Side-chain substitutions in a minibinder against a DUF6559 family protein

The target is a DUF6559 family protein from Corallincola.

Target sequence: MLKRFFRKWKIRQLTRLLKDLRRQYGKKRYYSKLEVERSLKRKKFIRSAKNMSINDCYAYAMYCSPQLSSRACSAAGVDISYKSMRCDISEVVFGQQRQFDTSSLEQAVQSNLGPSNEHHGEDHGSGEL

Starting binder sequence: NLEEAKEELFEVMMAAMKYLDRLIDEYEDKNEEVSNALTELQQELFDEFMEIYERLEEEIEQQ

Here is the predicted structure of the unmutated complex.
Amino acid sequence: MLKRFFRKWKIRQLTRLLKDLRRQYGKKRYYSKLEVERSLKRKKFIRSAKNMSINDCYAYAMYCSPQLSSRACSAAGVDISYKSMRCDISEVVFGQQRQFDTSSLEQAVQSNLGPSNEHHGEDHGSGEL
Amino acid sequence: NLEEAKEELFEVMMAAMKYLDRLIDEYEDKNEEVSNALTELQQELFDEFMEIYERLEEEIEQQ
């Protein structure tokens, strides 16, 4: 249960790679697996070359082509589909289900349009406990 | 008791992650080395909290 909550938190952190990817490799519609992995290491999301986790696949789903992302995640043994990961990313970044690409992702990150800035105020939803 | 310890751990973890998010964002353009070091710390804290929290949940279920 708690893992899903913190996965959403980590997804928001992975949006920070976009600035690094653009600085290092230019503006692209899709980045390669290697480019994403190098950015993860450079930004300290991975402690070593062997720290490839479920969260790493969210970076692929965010920045790589659908085919490359699916192949990379399958090779890592991750049981989450590309579509499911894209849905999770969309909900975290845009607060709703929508199509997105690196341009719309950049817009959301630069403008801080809201959904990710509210993690402190989540739950006036009534403490069931 | 264990349930109270679990809930306090969750609150501490939430506060720590929130403060680290704020610091990481603040230093991203000011001092990238500090921002990266804070990101690494946050990843380590996340991993440790998840492991401890899951153990507490198991202990509670065994009561």
């Amino acid at each position: 249960m708690l893992k899903r909550f913190f996965r959403k938190w980590k997804i928001r952190q992975l949006t920070r790679l976009l600035k690094d990817l653009r600085r290092q490799y230019g503006k692209k519609r899709y980045y390669s697996k290697l480019e994403v992995e190098r950015s993860l290491k450079r930004k300290k999301f991975i402690r070593s070359a062997k720290n490839m986790s479920i969260n790493d696949c969210y970076a692929y789903a965010m920045y790589c082509s659908p085919q490359l992302s699916s192949r990379a995640c399958s090779a890592a043994g991750v049981d989450i589909s590309y579509k499911s990961m894209r849905c999770d990313i969309s909900e975290v970044v845009f607060g709703q289900q929508r199509q997105f690409d690196t341009s719309s992702l950049e817009q959301a990150v630069q403008s801080n349009l809201g959904p990710s800035n509210e993690h402190h105020g989540e739950d006036h939803g009534s403490g069931e406990l | 008791n264990l349930e109270e310890a679990k809930e306090e751990l969750f609150e501490v973890m939430m506060a720590a992650m929130k403060y680290l998010d704020r610091l990481i964002d603040e230093y991203e353009d000011k001092n990238e080395e500090v921002s990266n070091a804070l990101t690494e710390l946050q990843q380590e804290l996340f991993d440790e909290f998840m492991e401890i929290y899951e153990r507490l949940e198991e202990e509670i279920e065994q009561q």

All structures and outcomes here are computed predictions, and none has been tested by experiment.

Trial 1 makes the substitutions M17L/E44Y in the starting binder, our first working design, and the modelled complex seems about as tightly bound. In the binder's first helix, leucine rests against target W9 just as M17 does, one flexible or branched hydrocarbon surface standing in for another. In the second helix, E44 only grazes target R47, whereas tyrosine lies against it. Binder M50 meanwhile loses contact with target L2, so gain and loss may cancel. Neither substitution is kept.

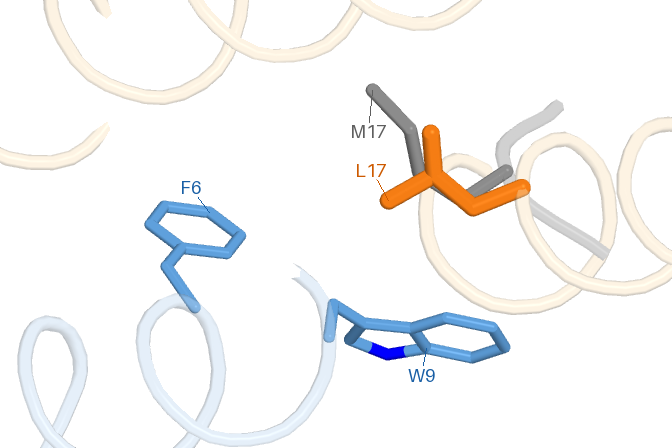
M17L is shown with the old side chain in gray, the new one in orange, and target F6 and W9 in blue. In every panel, a dashed line is a polar contact in that particular model; some don't hold up in repeat predictions, and the text doesn't count them.

Trial 2 tests D21M/F46L, with no appreciable effect on affinity expected. Binder D21 touches target W9 and hydrogen-bonds to target Q13, while binder F46 meets the ring of target F6. Methionine gives up the carboxylate and leucine the aromatic ring, but the variant cannot be placed reliably on the target, so their new contacts are unknown. The working design stays as it is.

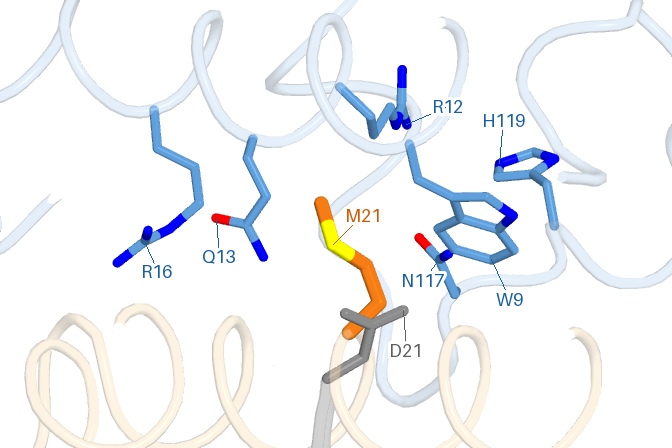
Binder D21M is shown with target residues including W9, R12, Q13 and R16.

In trial 3, the model suggests that E7V/D21V probably leaves recognition of the target intact. Binder E7 has no lasting contact to lose. Valine at position 21 cannot make aspartate's side-chain hydrogen bond to target Q13, which again hints that this bond matters little at this stage, although the variant's binding geometry is uncertain. The pair is set aside.

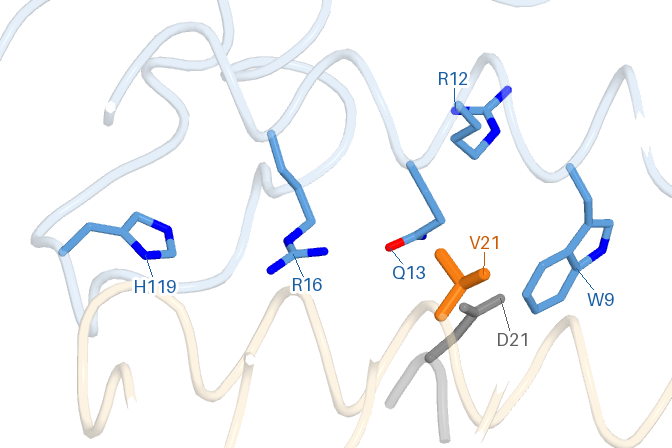
Binder D21V appears with target W9, R12, Q13, R16 and H119.

Trial 4 evaluates I24V/Q43F, and the predicted effect on binding is neutral. The smaller valine preserves the contact with target R16. Binder Q43 hydrogen-bonds to target K10 and leans on target F45; phenylalanine loses that bond but lies against target W9, K10 and F45. Binder K18 and D21 both lose touch with W9, so packing seems to be redistributed with little net gain. Neither change is carried forward.

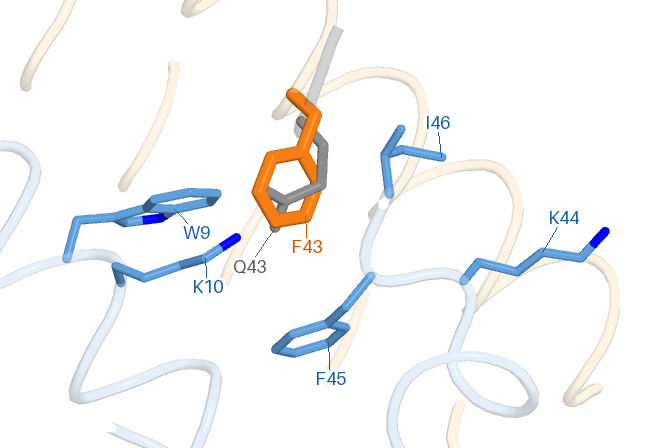
Binder Q43F is drawn with target W9, K10, K44, F45 and I46.

For trial 5, the calculations indicate that Q43E/E54D is roughly neutral toward complex formation. Glutamate puts a negative charge where Q43 bonds to target K10, and aspartate shortens the side chain that forms a salt bridge with target K3. Acids might seem natural partners for these lysines, but the model settles on no clear arrangement that would show such pairing. The working design is unchanged.

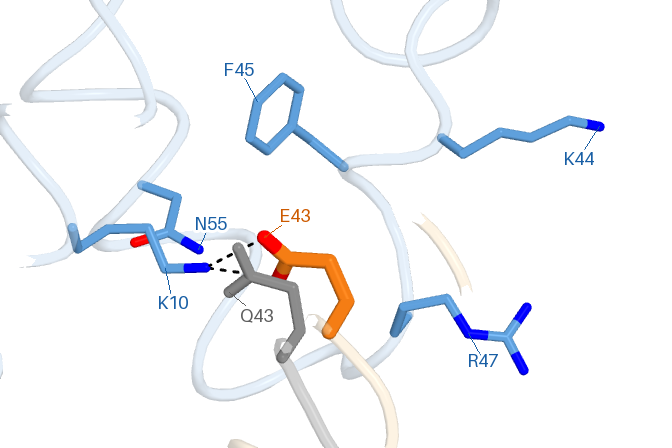
Binder Q43E is shown with target residues including K10, K44, F45 and R47.

With D21F/E54W in trial 6, the modelled complex seems more loosely bound. Bulky rings replace the acids that bond to target Q13 and K3, and where those rings sit is unresolved. Earlier pairs tolerate hydrophobic residues at binder position 21, so losing the charge at 54 is a plausible cause, though the larger ring at 21 could also contribute. Both substitutions are dropped.

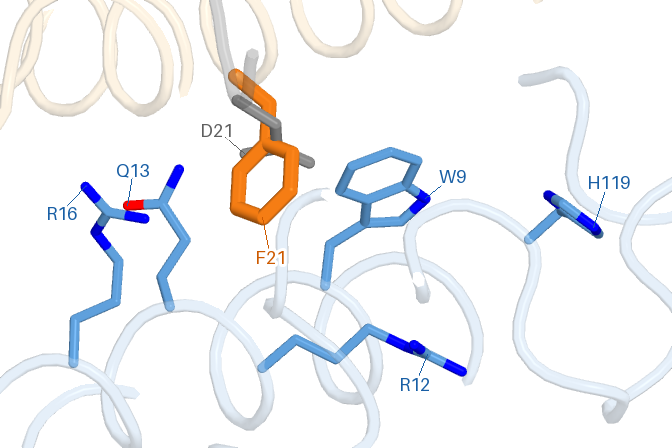
Binder D21F appears with target W9, R12, Q13, R16 and H119.

Trial 7 introduces D21Q/T39D, and the expected effect on affinity is detrimental. Glutamine could in principle keep D21's hydrogen bond to target Q13. Binder T39 rests on target F45, and a charged aspartate is costly to shield from water beside a nonpolar ring. That may explain the decline, but there is no dependable structure for the variant and neither change is tested alone. The pair is not kept.

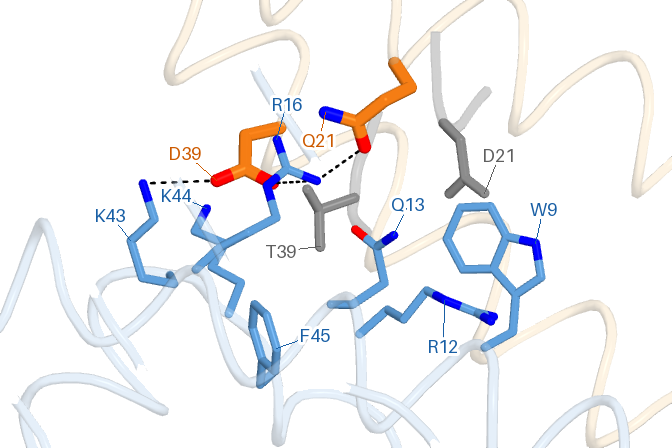
Binder D21Q/T39D is drawn with target residues including W9, Q13, R16 and F45.

In trial 8, according to the model, N36F/E40D probably impairs recognition of the target. Binder N36 hydrogen-bonds to target K43 and the backbone of R42, and nestles against K43 and K44; binder E40 also lies along target K44. Phenylalanine cannot supply those side-chain bonds, and aspartate has less reach. Either loss could matter, although the new placement is uncertain. The starting binder remains the working design.

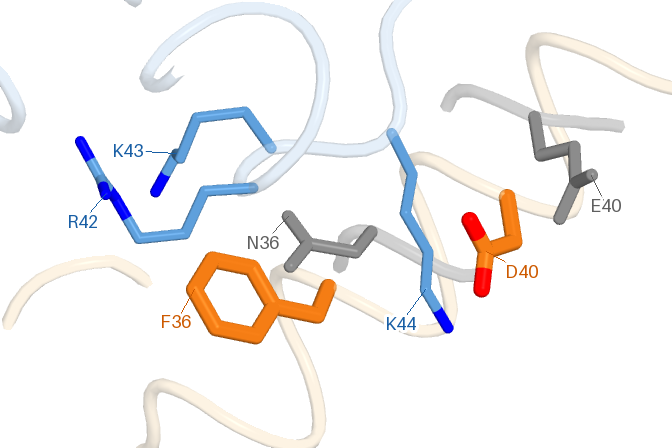
Binder N36F/E40D is shown with target R42, K43 and K44.

Trial 9 assesses M13F/M14Y, and the prediction for binding is favorable. In the binder's first helix, M13 contacts target F6, and M14 contacts target F5 and W9. Afterward, binder Y14 rests on target F5 and binder F13 only brushes it. Stiffer aromatic side chains may suit this ring-rich patch, but the contacts themselves do not explain the gain. Both substitutions enter the working design.

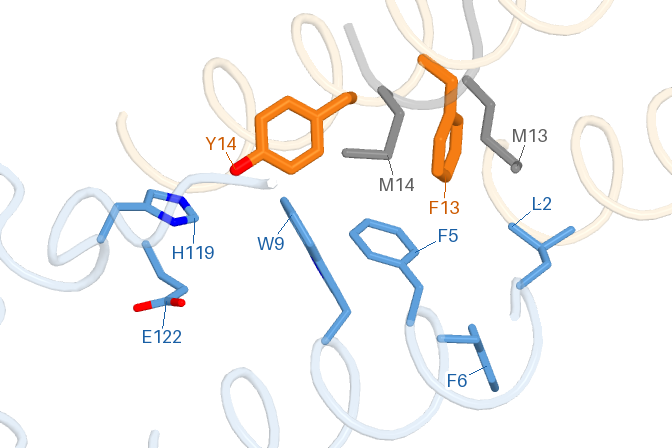
Binder M13F/M14Y appears with target residues including L2, F5, F6 and W9.

For trial 10, the calculations find E40N/F46M about neutral toward complex formation. Binder position 40 stays peripheral, skimming target K44 and now also I46. Methionine at 46 keeps the contact with target F6 and extends to W9 and K10. The binder shifts, so that its Q42 hydrogen-bonds to target Q13 and its D47 pairs with target K10, while its E44 loses a salt bridge to target R47. These exchanges may balance out, and neither substitution is retained.

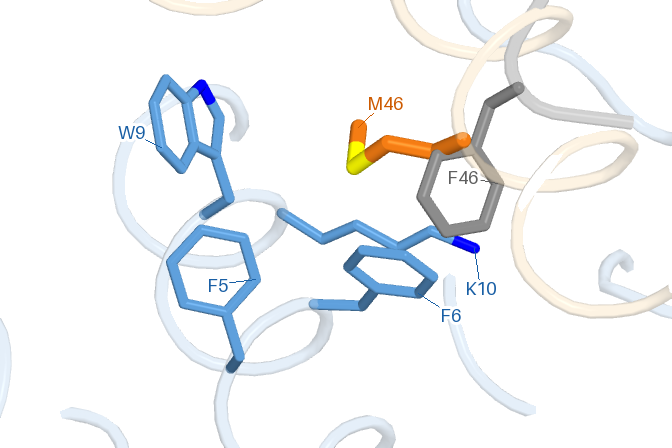
Binder F46M is drawn with target F5, F6, W9 and K10.

With Q42G/M50I in trial 11, the predicted complex seems far more tightly bound. Binder M50 touches target L2, whereas isoleucine reaches L2, K3 and F6. Binder Q42 only skirts target W9, Q13 and R16, and glycine keeps a faint contact with W9. Elsewhere, binder E28 comes to rest on target R16, and binder Q43 gains packing against target K10 and a hydrogen bond to the backbone of target K44. Glycine usually destabilizes a helix, but here removing a side chain may let its neighbors approach more closely. The credit belongs to the pair, and both are carried forward.

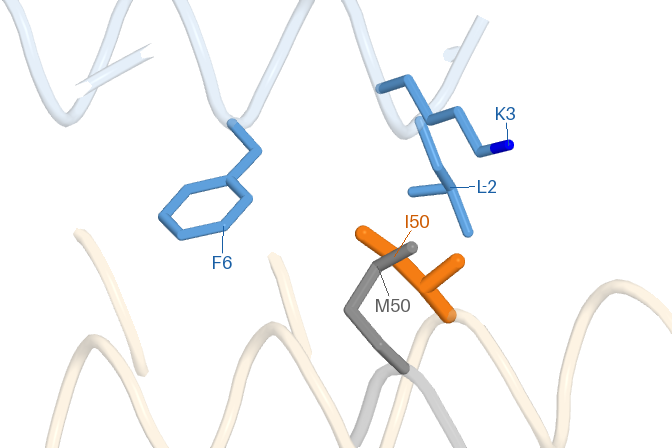
Binder M50I is shown with target L2, K3 and F6.

Trial 12 makes E32V/Y53M, and the expected effect on affinity is strongly detrimental. Binder E32 sits near the like charge of target D20 but forms salt bridges with target R23 and K43. Valine removes the attraction along with the repulsion, plausibly a poor trade. Methionine also replaces the ring that binder Y53 lays against target L2. With no trustworthy placement for the variant, either change could be responsible, and both are discarded.

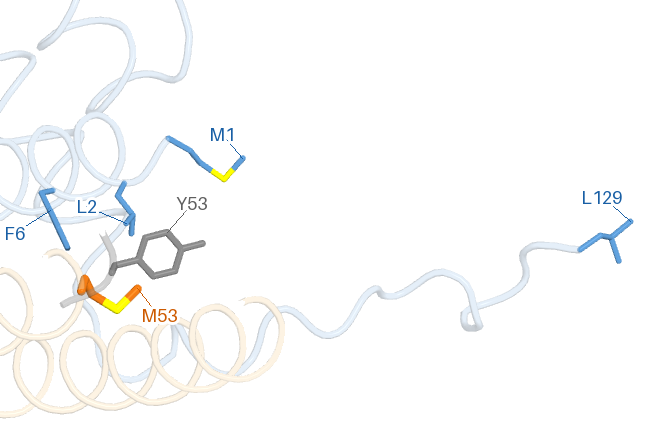
Binder Y53M appears with target M1, L2, F6 and L129.

In trial 13, the model indicates that E28D/S35A probably enhances recognition of the target. Binder E28 lies against target R16 and forms a salt bridge with it; the shorter aspartate keeps the packing but pairs with target K43 instead. Alanine gives up S35's glancing contact with R16 and may steady the second helix. Binder F13 gains contact with target L2 and binder M17 with target F5, while binder F10 leaves F5 and binder N36 loses its hydrogen bond to K43. The separate contributions are unknown, and both substitutions join the working design.

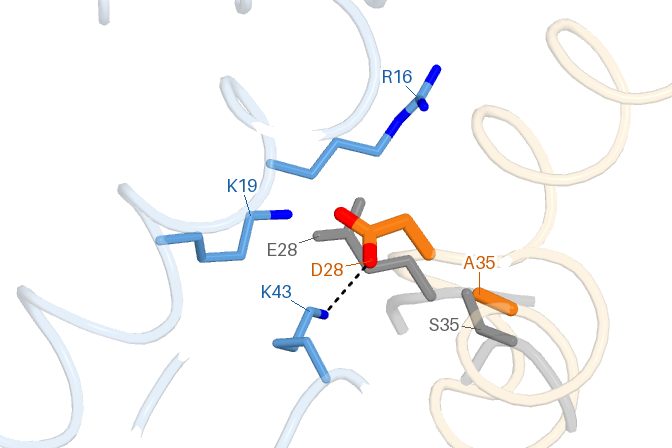
Binder E28D/S35A is drawn with target R16, K19 and K43.

Trial 14 evaluates I50W/E54D, and the predicted effect on binding is highly unfavorable. Tryptophan keeps I50's contact with target L2 and adds K3, but aspartate loses E54's salt bridge to K3, and binder F13 parts from L2. Because E54D is tolerated alongside Q43E in trial 5, the shorter acid may not be the whole story: tryptophan may be too bulky, or the bridge may matter more now. Neither is kept.

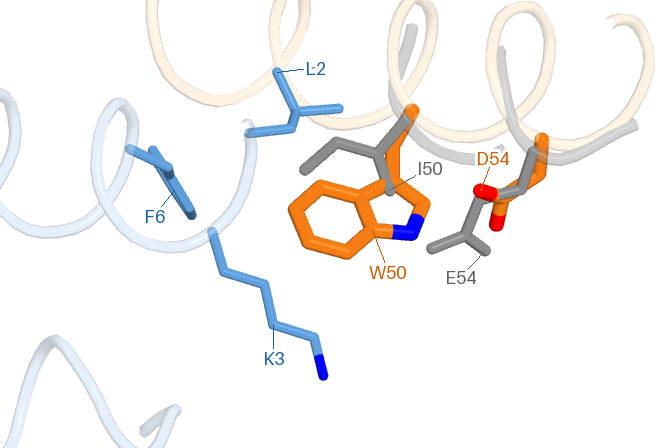
Binder I50W/E54D is shown with target L2, K3 and F6.

For trial 15, the calculations indicate that K18L/F49L strongly disfavors complex formation. Binder position 18 has no persistent target contact before or after, and position 49 touches target L2 either way. Binder Q43 does lose a hydrogen bond to the backbone of target F45, but the contacts offer little explanation for so large a decline. The working design keeps K18 and F49.

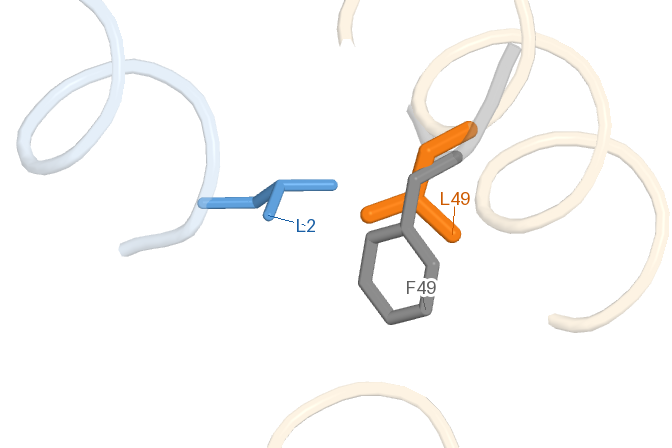
Binder F49L appears with target L2.

With F10L/E32L in trial 16, the modelled complex seems more loosely bound. Binder F10 covers target M1 and L2, whereas leucine scarcely reaches L2. Leucine at 32 forfeits the salt bridges to target R23 and K43 and merely grazes K43. Packing also rearranges around target L2, F5, F6 and W9. Together with trial 12, this suggests that the acid at 32 is useful, though neither trial isolates it. The pair is dropped.

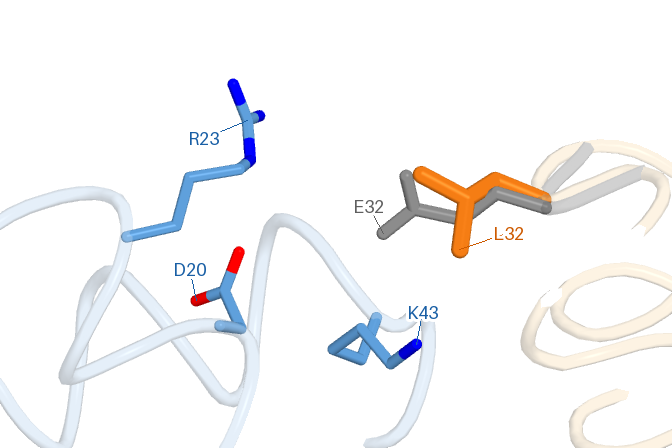
Binder E32L is drawn with target D20, R23 and K43.

The best design overall is the working design from trial 13. It carries M13F/M14Y/E28D/S35A/Q42G/M50I, has a confidently modelled interface, and is predicted to bind far better than the starting binder.

Final binder sequence: NLEEAKEELFEVFYAAMKYLDRLIDEYDDKNEEVANALTELGQELFDEFIEIYERLEEEIEQQ

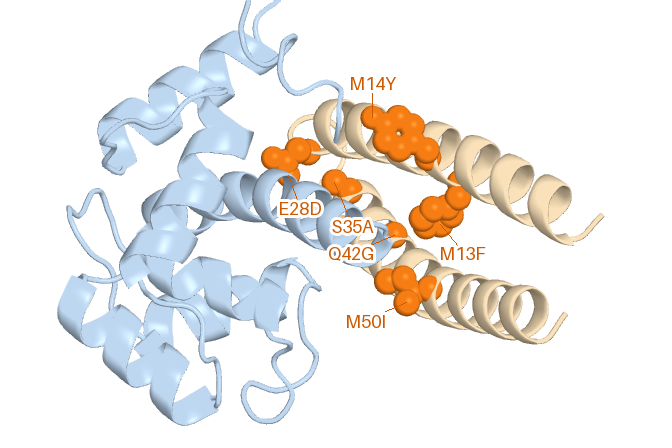
The whole final complex is shown with the target in pale blue, the binder in pale orange, and side chains that differ from the start as orange spheres.

For this target, the predictions favor a hydrophobic, largely aromatic binder face over target L2, F5, F6 and W9. Binder F10, F13, F49, I50 and Y53 gather around L2, while binder Y14, M17 and F46 cover the target's rings. Nearby, the favored arrangement has glycine at binder position 42, T39 against target F45, and a Q43 amide that bonds to target K10 and the F45 backbone.

The predictions also favor acids facing the target's basic residues. Binder D21 pairs with target R12 and R16, and in the same binder-to-target order, D25 pairs with R16, D28 with K43, D29 with K19, E32 with R23 and K43, E40 with R47, and E54 with K3.

Because every substitution is tested in a pair, the cautions are inferences. The predictions argue against trading the binder's rings at 10, 49 and 53 for leucine or methionine, placing bulky rings at 36, 50 or 54, putting an acid at 39, or making position 32 hydrophobic.